Target: the Toprim domain of UPF0292 protein AF_0905 from Archaeoglobus fulgidus.

Target sequence: GWVVVVEGKKDVRSLRAIGVSGEIVVFTGYASTADTLKDRKVIILTDSDAKGMEIEKGLVEALKTYGKIPDVEIKRKI

Starting antibody Fv, with heavy and light chains each numbered sequentially: VH: EVQLVESGGGLVQPGGSLRLSCAASGFTIKRAAMHWVRQAPGKGLEWVASIESIANFTSYADSVKGRFTISADTSKNTAYLQMNSLRAEDTAVYYCARDKDYRFDYWGQGTLVTVSS VL: DIQMTQSPSSLSASVGDRVTITCRASQSDNDFLAWYQQKPGKAPKLLIYSVSTLQSGVPSRFSGSRSGTDFTLTISSLQPEDFATYYCQQYDFTRWTFGQGTKVEIK

The predicted pose of the binder on its target:
């Protein structure tokens, strides 16, 4: 199933509060997070501010090393 | 077995330059976050710079921005810290560390940089 | 910028004592906090990450906890090998910040 990536534990609580039941992973660095997710389907839901977009860009780049293309568009709809 | 070995420290005059190396073994530096952390004699730890090669990401402490450059040569499995415009307050033991999940779980033994006239 | 205030700067304790070291951070919603032990002439050693998670191979007498912006390292029963300097460390999405350190000395 899909794994959602967020910036912090408060984001995990927020997503659970609105009924997200799947696996959620907190971003802990580009290499570490990409390694955790290398065999998974990934949705990136970092914040829409400059830092969150920087994280999204870097994580997309890191996941390409493993041949993965994460979903970055769901963030725009939520 | 993970190991980090720093080298390149020494005595240098103010305004001078020095390049530190951190040779890594037991893991692939391209797939890790690497950091430089320094400790002035008798003082605490101060983060200096970070690199994550997999994402082309670098970051620096304000005290070194514009003077220090962190880089990595993934073919040699080695990280570097180029230090320019050195000042007396840069005198410290410089450690490299590997980061996994925001934890610096392996550290080198450090290399001493002394900036003195 | 996270400002980290670590206290006390030093303490003396006996083997078997319960020891508590505190770091106060300027930012309350961040769980990216770790604790390190450093002995003279040696590199730091990771003890605890993510506030309360014990690093592999670290004795269970070490624990971490949080109350608001106050983060605490506890050594439940001090052992001879625990005499060292302890540092907290936090990441604020921009920079890494260490506390000033707490030196634990044998009484």
């Amino acid at each position: 199933g899909w794994v959602v990536v967020v910036e912090g534990k408060k984001d995990v609580r927020s997503l659970r509060a609105i009924g997200v039941s799947g696996e959620i992973v907190v971003f802990t660095g580009y290499a570490s997070t990409a390694d955790t997710l290398k065999d998974r389907k990934v949705i990136i839901l970092t914040d829409s501010d400059a830092k969150g977009m920087e994280i999204e860009k870097g994580l997309v780049e890191a996941l390409k090393t493993y041949g993965k293309i994460p979903d970055v568009e769901i963030k725009r709809k939520i | 077995e993970v190991q980090l070995v720093e080298s390149g420290g020494g005595l240098v005059q103010p305004g001078g330059s020095l390049r530190l190396s951190c040779a890594a073994s037991g893991f692939t530096i391209k797939r890790a976050a690497m950091h430089w952390v320094r400790q002035a004699p008798g003082k605490g730890l101060e983060w200096v710079a970070s690199i994550e090669s997999i994402a082309n990401f670098t970051s620096y402490a304000d005290s070194v921005k514009g003077r220090f450059t962190i880089s990595a040569d993934t073919s040699k499995n080695t990280a570097y810290l180029q230090m320019n415009s050195l000042r007396a307050e840069d005198t410290a033991v410089y450690y490299c560390a590997r980061d996994k999940d925001y934890r610096f779980d392996y550290w080198g033994q450090g290399t001493l940089v002394t900036v003195s006239s | 910028d996270i400002q980290m205030t670590q206290s006390p700067s030093s303490l003396s304790a006996s083997v078997g004592d319960r020891v508590t070291i505190t770091c106060r951070a300027s930012q309350s919603d961040n769980d990216f906090l770790a604790w390190y032990q450093q002995k003279p002439g040696k590199a730091p050693k990771l003890l605890i990450y993510s506030v309360s998670t014990l690093q592999s191979g670290v004795p269970s007498r070490f624990s971490g906890s949080r109350s608001g912006t106050d983060f605490t390292l506890t050594i439940s029963s001090l052992q001879p090998e625990d005499f060292a300097t302890y540092y907290c460390q936090q990441y604020d999405f921009t920079r890494w910040t260490f506390g000033q350190g707490t030196k634990v000395e044998i009484k």

All structures and binding outcomes here are computed predictions, and none has been checked by experiment.

## Mutant 1: heavy 52 and light 31

With heavy Glu52→Leu and light Asp31→Glu, the antibody's predicted hold on the target loosens sharply. Heavy Glu52 lies against target Gly29 and Tyr30 and hydrogen-bonds to the backbone of Tyr30 and Ala31, while light Asp31 forms a salt bridge with target Lys9. The mutant cannot be placed reliably. Leucine's inability to make those hydrogen bonds is a plausible cause, but neither change is tested alone. The starting design remains the parent sequence.

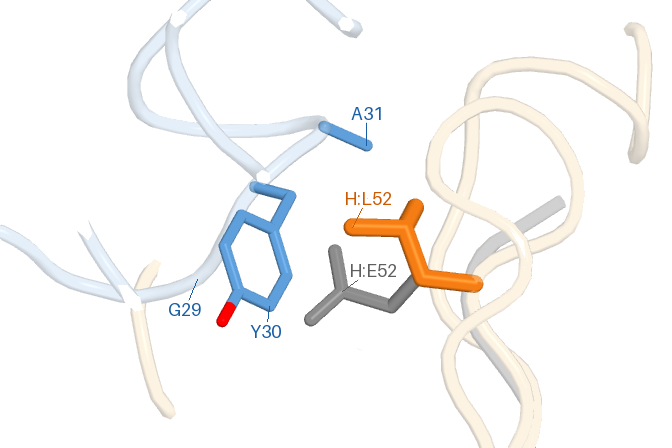
Heavy Glu52→Leu overlaid on the parent pose, with the old side chain gray, the new one orange, and target Gly29, Tyr30 and Ala31 blue. These views use one predicted model apiece and draw its polar contacts as dashes; the text counts only contacts that most of the models share.

## Mutant 2: heavy 55

Carrying heavy Ala55→Gly, the antibody is predicted to bind far more weakly than the parent sequence. The alanine rests against target Tyr30 and Gly58, whereas the mutant has no dependable binding arrangement. Removing the methyl group may cost a close fit and make the loop floppier. Alanine stays.

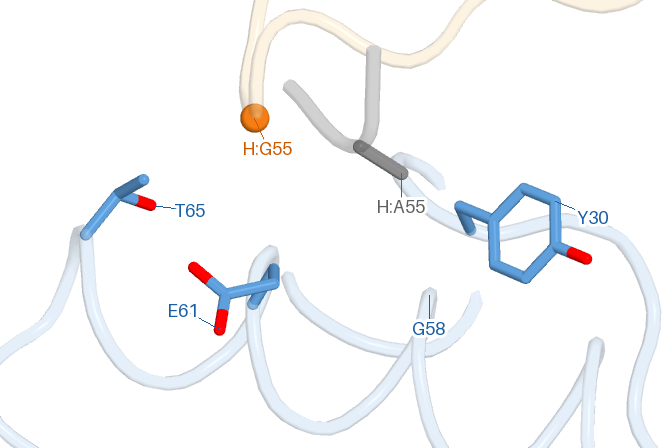
Heavy Ala55→Gly with target Tyr30, Gly58, Glu61 and Thr65.

## Mutant 3: heavy 32

According to the model, heavy Ala32→Ile likely diminishes binding greatly. The alanine only grazes target Ala31, and with isoleucine the geometry of the complex becomes uncertain. There may be no room here for a branched side chain, and the change is dropped.

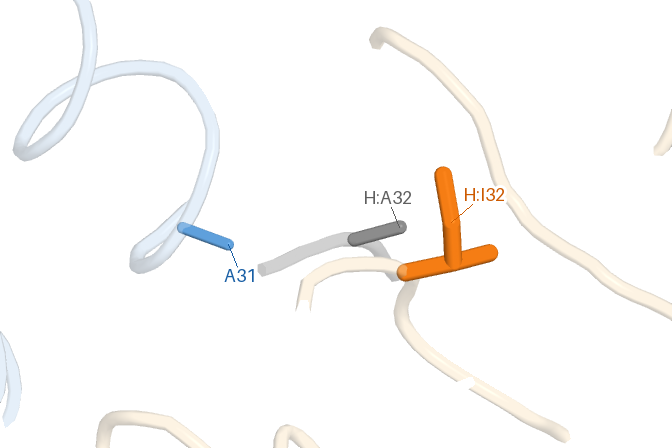
Heavy Ala32→Ile beside target Ala31.

## Mutant 4: heavy 31

With heavy Arg31→Leu, the modelled grip on the target weakens. Arginine lies along target Tyr66 and hydrogen-bonds to it. The mutant's contacts cannot be assigned with confidence, but leucine has no side-chain donor, which may explain the loss. Arginine is retained.

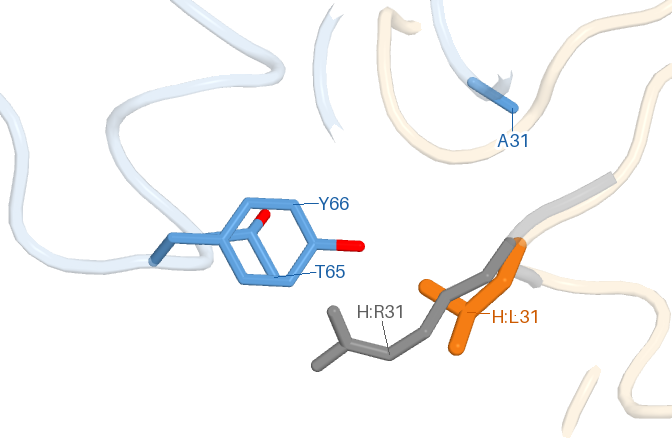
Heavy Arg31→Leu with target Ala31, Thr65 and Tyr66.

## Mutant 5: heavy 101 and light 93

Carrying heavy Asp101→Glu and light Phe93→Tyr, the antibody is expected to be a stronger binder than the parent sequence. Light Phe93 touches target Lys51 and makes a backbone hydrogen bond to it. Tyrosine gives up that bond but keeps the contact, reaches target Ile55 and hydrogen-bonds to target Glu54, presumably through its added hydroxyl.

Heavy Glu101 keeps the backbone hydrogen bond to target Ser32 but loses aspartate's bond to target Thr28, and heavy Tyr102 gains contact with target Gly29. The share of the gain due to each change is unknown. Both enter the parent sequence.

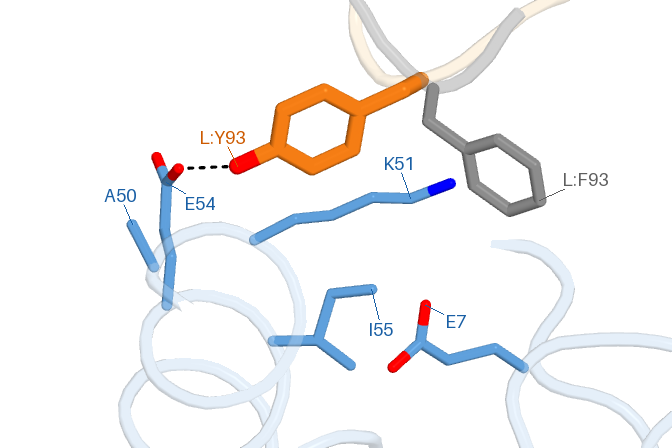
Light Phe93→Tyr with target Glu7, Ala50, Lys51, Glu54 and Ile55.

## Mutant 6: heavy 54 and 57

The model suggests that heavy Ile54→Leu with heavy Phe57→Leu severely reduces binding. Heavy Ile54 nestles among target Tyr30, Ala31, Ala62 and Thr65, and heavy Phe57 also leans on Tyr30. No trustworthy placement emerges for the mutant. Both replacements are hydrophobic, so shape probably matters at one or both positions. Neither is kept.

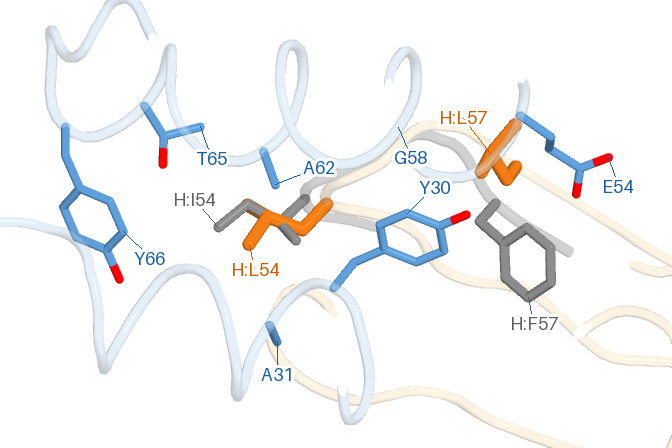
Heavy Ile54→Leu and Phe57→Leu with target residues including Tyr30, Ala31, Ala62 and Thr65.

## Mutant 7: heavy 55

With heavy Ala55→Lys, the computed hold becomes much looser. The alanine sits against target Tyr30 and Gly58, while the lysine mutant's position is too uncertain to interpret. Together with the glycine result, this suggests a space that suits a methyl group but cannot take a long, charged chain. The parent sequence is unchanged.

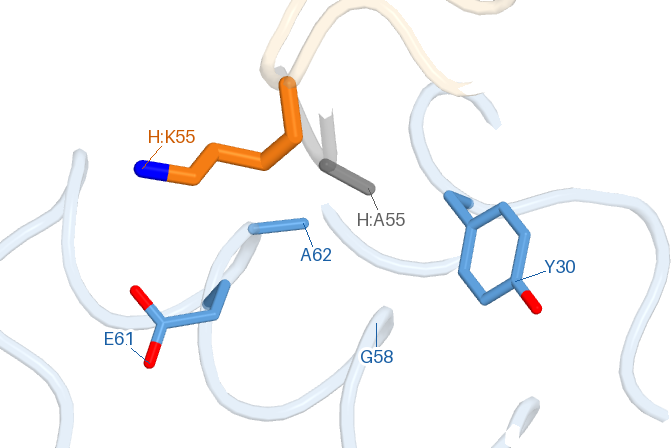
Heavy Ala55→Lys with target Tyr30, Gly58, Glu61 and Ala62.

## Mutant 8: heavy 54 and 102

Carrying heavy Ile54→Arg and heavy Tyr102→Phe, the antibody is predicted to be a far weaker binder than the parent sequence. Heavy Ile54 occupies the largely nonpolar patch around target Ala31 and Ala62. Heavy Tyr102 contacts target Thr28 and Gly29 and hydrogen-bonds to the Gly29 backbone. The mutant finds no convincing fit. Burying a charge, removing the hydroxyl or both could be responsible, and both changes are discarded.

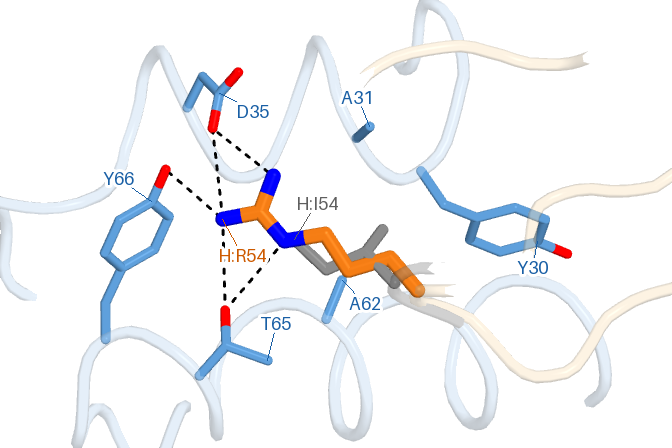
Heavy Ile54→Arg with target Tyr30, Ala31, Asp35, Ala62, Thr65 and Tyr66.

## Mutant 9: heavy 32

From what the model says, heavy Ala32→Ile, now combined with the changes from mutant 5, likely diminishes binding steeply. Alanine's faint contact with target Ala31 again gives way to an uncertain complex. The same result in both backgrounds supports the idea that this position is cramped, and alanine remains.

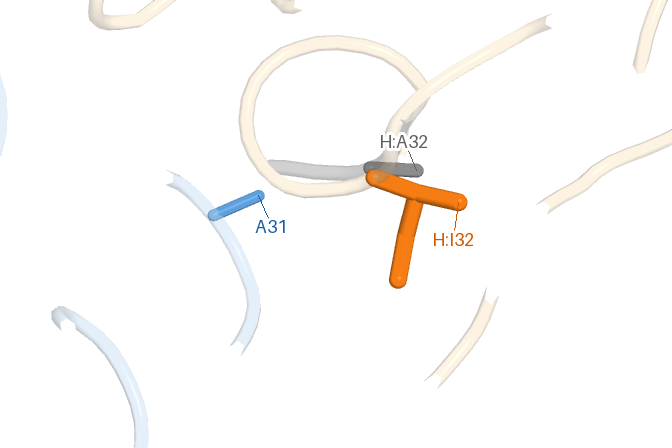
Heavy Ala32→Ile overlaid on the parent pose, beside target Ala31.

## Mutant 10: heavy 101

With heavy Glu101→Gly, the predicted hold on the target tightens. Glycine loses the backbone hydrogen bond to target Ser32 and merely brushes that residue and Thr28. Heavy Tyr102 also loses its contacts with target Thr28 and Gly29. In exchange, heavy Arg31 hydrogen-bonds to the side chain and backbone of target Thr65, and light Phe32 meets target Val26.

The local contacts do not explain the gain, though a smaller, more flexible residue may let the antibody settle better elsewhere. Heavy Gly101 joins the parent sequence.

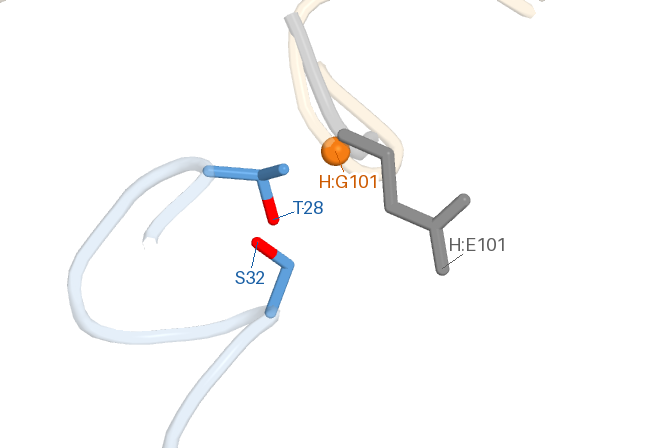
Heavy Glu101→Gly with target Thr28 and Ser32.

## Mutant 11: heavy 56

Carrying heavy Asn56→Asp, the antibody is expected to bind about as well as the parent sequence. Neither residue makes lasting contact with the target, which may be why the added charge matters little. Asparagine stays.

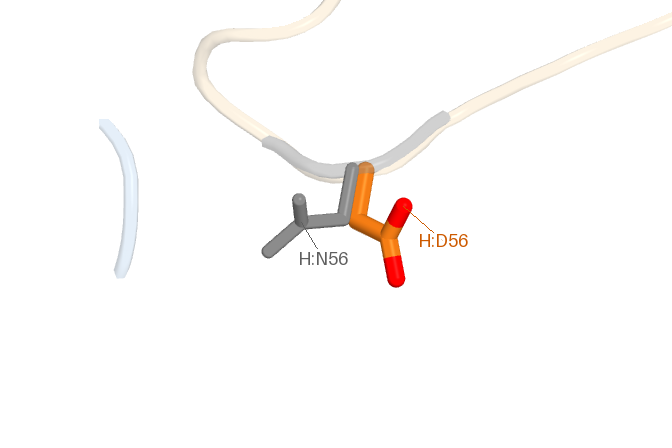
Heavy Asn56→Asp, with no target residue near enough to show.

## Mutant 12: heavy 101 and light 93

According to the model, heavy Gly101→Ile with light Tyr93→Arg likely weakens binding greatly. In the parent sequence, light Tyr93 lies against target Phe27, Lys51 and Ile55 and hydrogen-bonds to target Tyr30 and Glu54. Of these partners arginine keeps only Lys51, adding a backbone hydrogen bond to it and salt bridges with target Glu7, Asp47 and Asp49. Heavy Ile101 presses on target Thr28, which glycine only skims.

Elsewhere, heavy Phe57 reaches target Glu54 and heavy Tyr102 bonds to the backbone of target Phe27 and Thr28, but heavy Arg31 lets go of target Thr65, and light Phe32 of target Thr28. The new salt bridges may not repay the cost of burying charges and losing the ring, or isoleucine may constrain its loop. The effects cannot be separated, and neither change is kept.

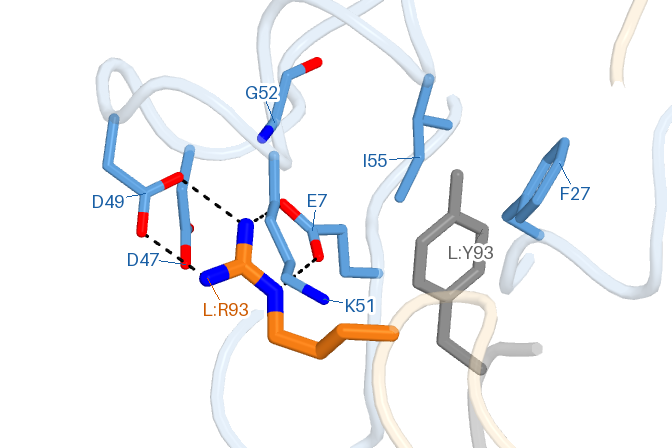
Light Tyr93→Arg with target residues including Glu7, Phe27, Asp47, Asp49 and Lys51.

## Mutant 13: light 94

With light Thr94→Pro, the modelled grip becomes firmer. Neither residue touches the target consistently, so the effect appears indirect. Light Tyr93 now rests against target Tyr30, heavy Tyr102 regains target Thr28 and Gly29, and light Arg66 is no longer near the like charge of target Lys9. Heavy Arg31 loses its bond to the target Thr65 backbone, and light Phe32 its contact with target Thr28. Proline may stiffen the loop in a shape that presents the neighbouring tyrosine well. It is carried into the parent sequence.

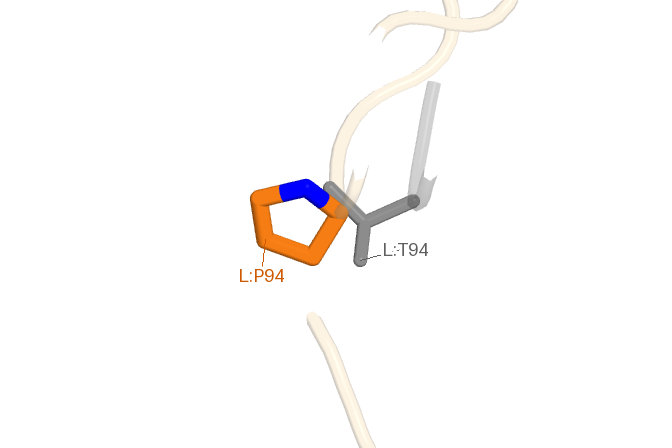
Light Thr94→Pro, with no target residue close enough to draw.

## Mutant 14: light 93

Carrying light Tyr93→Lys, the antibody is predicted to bind much more weakly than the parent sequence. Tyrosine fits among target Tyr30, Lys51, Glu54 and Ile55, hydrogen-bonding to Tyr30 and Glu54. Lysine still touches Ile55 and makes a salt bridge with Glu54 and a backbone hydrogen bond to Lys51, but loses Tyr30 entirely. Heavy Arg31 also loses its bond to target Thr65. A charge pair seems a poor substitute for the ring and hydroxyl, and tyrosine stays.

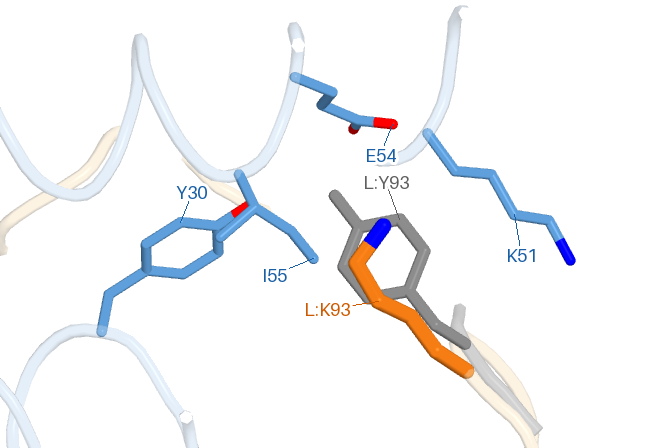
Light Tyr93→Lys with target Tyr30, Lys51, Glu54 and Ile55.

## Mutant 15: light 93

The model indicates that light Tyr93→Asp likely diminishes binding. Aspartate touches target Lys51 and forms a salt bridge with it, but lacks tyrosine's contacts with target Tyr30, Glu54 and Ile55. It is probably too short and polar to span this site, and the change is dropped.

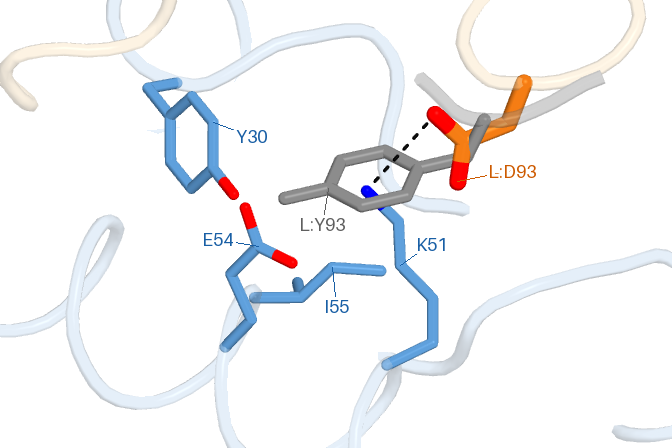
Light Tyr93→Asp with target Tyr30, Lys51, Glu54 and Ile55.

## Final design and what the predictions favor

The best design is mutant 13, which differs from the start by heavy Asp101→Gly, light Phe93→Tyr and light Thr94→Pro. Its interface is modelled with confidence, and its predicted binding is far better than that of the starting design.

Final sequence: VH: EVQLVESGGGLVQPGGSLRLSCAASGFTIKRAAMHWVRQAPGKGLEWVASIESIANFTSYADSVKGRFTISADTSKNTAYLQMNSLRAEDTAVYYCARDKGYRFDYWGQGTLVTVSS VL: DIQMTQSPSSLSASVGDRVTITCRASQSDNDFLAWYQQKPGKAPKLLIYSVSTLQSGVPSRFSGSRSGTDFTLTISSLQPEDFATYYCQQYDYPRWTFGQGTKVEIK

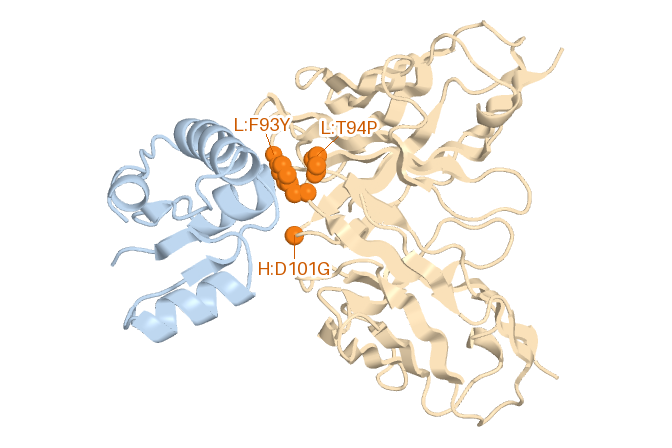
The final complex, with the target pale blue, the antibody pale orange and the side chains that differ from the start as orange spheres.

The predictions favor a binder that surrounds target Tyr30. On the heavy chain, that means a hydrogen-bond acceptor for the target backbone at Glu52, closely fitting hydrophobic side chains at Ile54 and Phe57, and a methyl group at Ala55, although only Ala55 is tested alone. On the light chain, Tyr93 supplies a ring and hydroxyl that link target Tyr30 with the helix bearing Lys51, Glu54 and Ile55.

Around this core, heavy Arg31 offers a long hydrogen-bond donor near target Thr65 and Tyr66, and light Asp31 a negative charge for target Lys9. Aromatic heavy Tyr102 covers target Thr28 and Gly29, and light Phe32 covers target Val26. Heavy Gly101 and light Pro94 are favored despite little direct contact, perhaps for the loop shapes they allow.

The predictions argue against branched bulk at heavy 32, leucine at heavy 31, glycine or lysine at heavy 55, and charged replacements for light Tyr93, even when they create new salt bridges.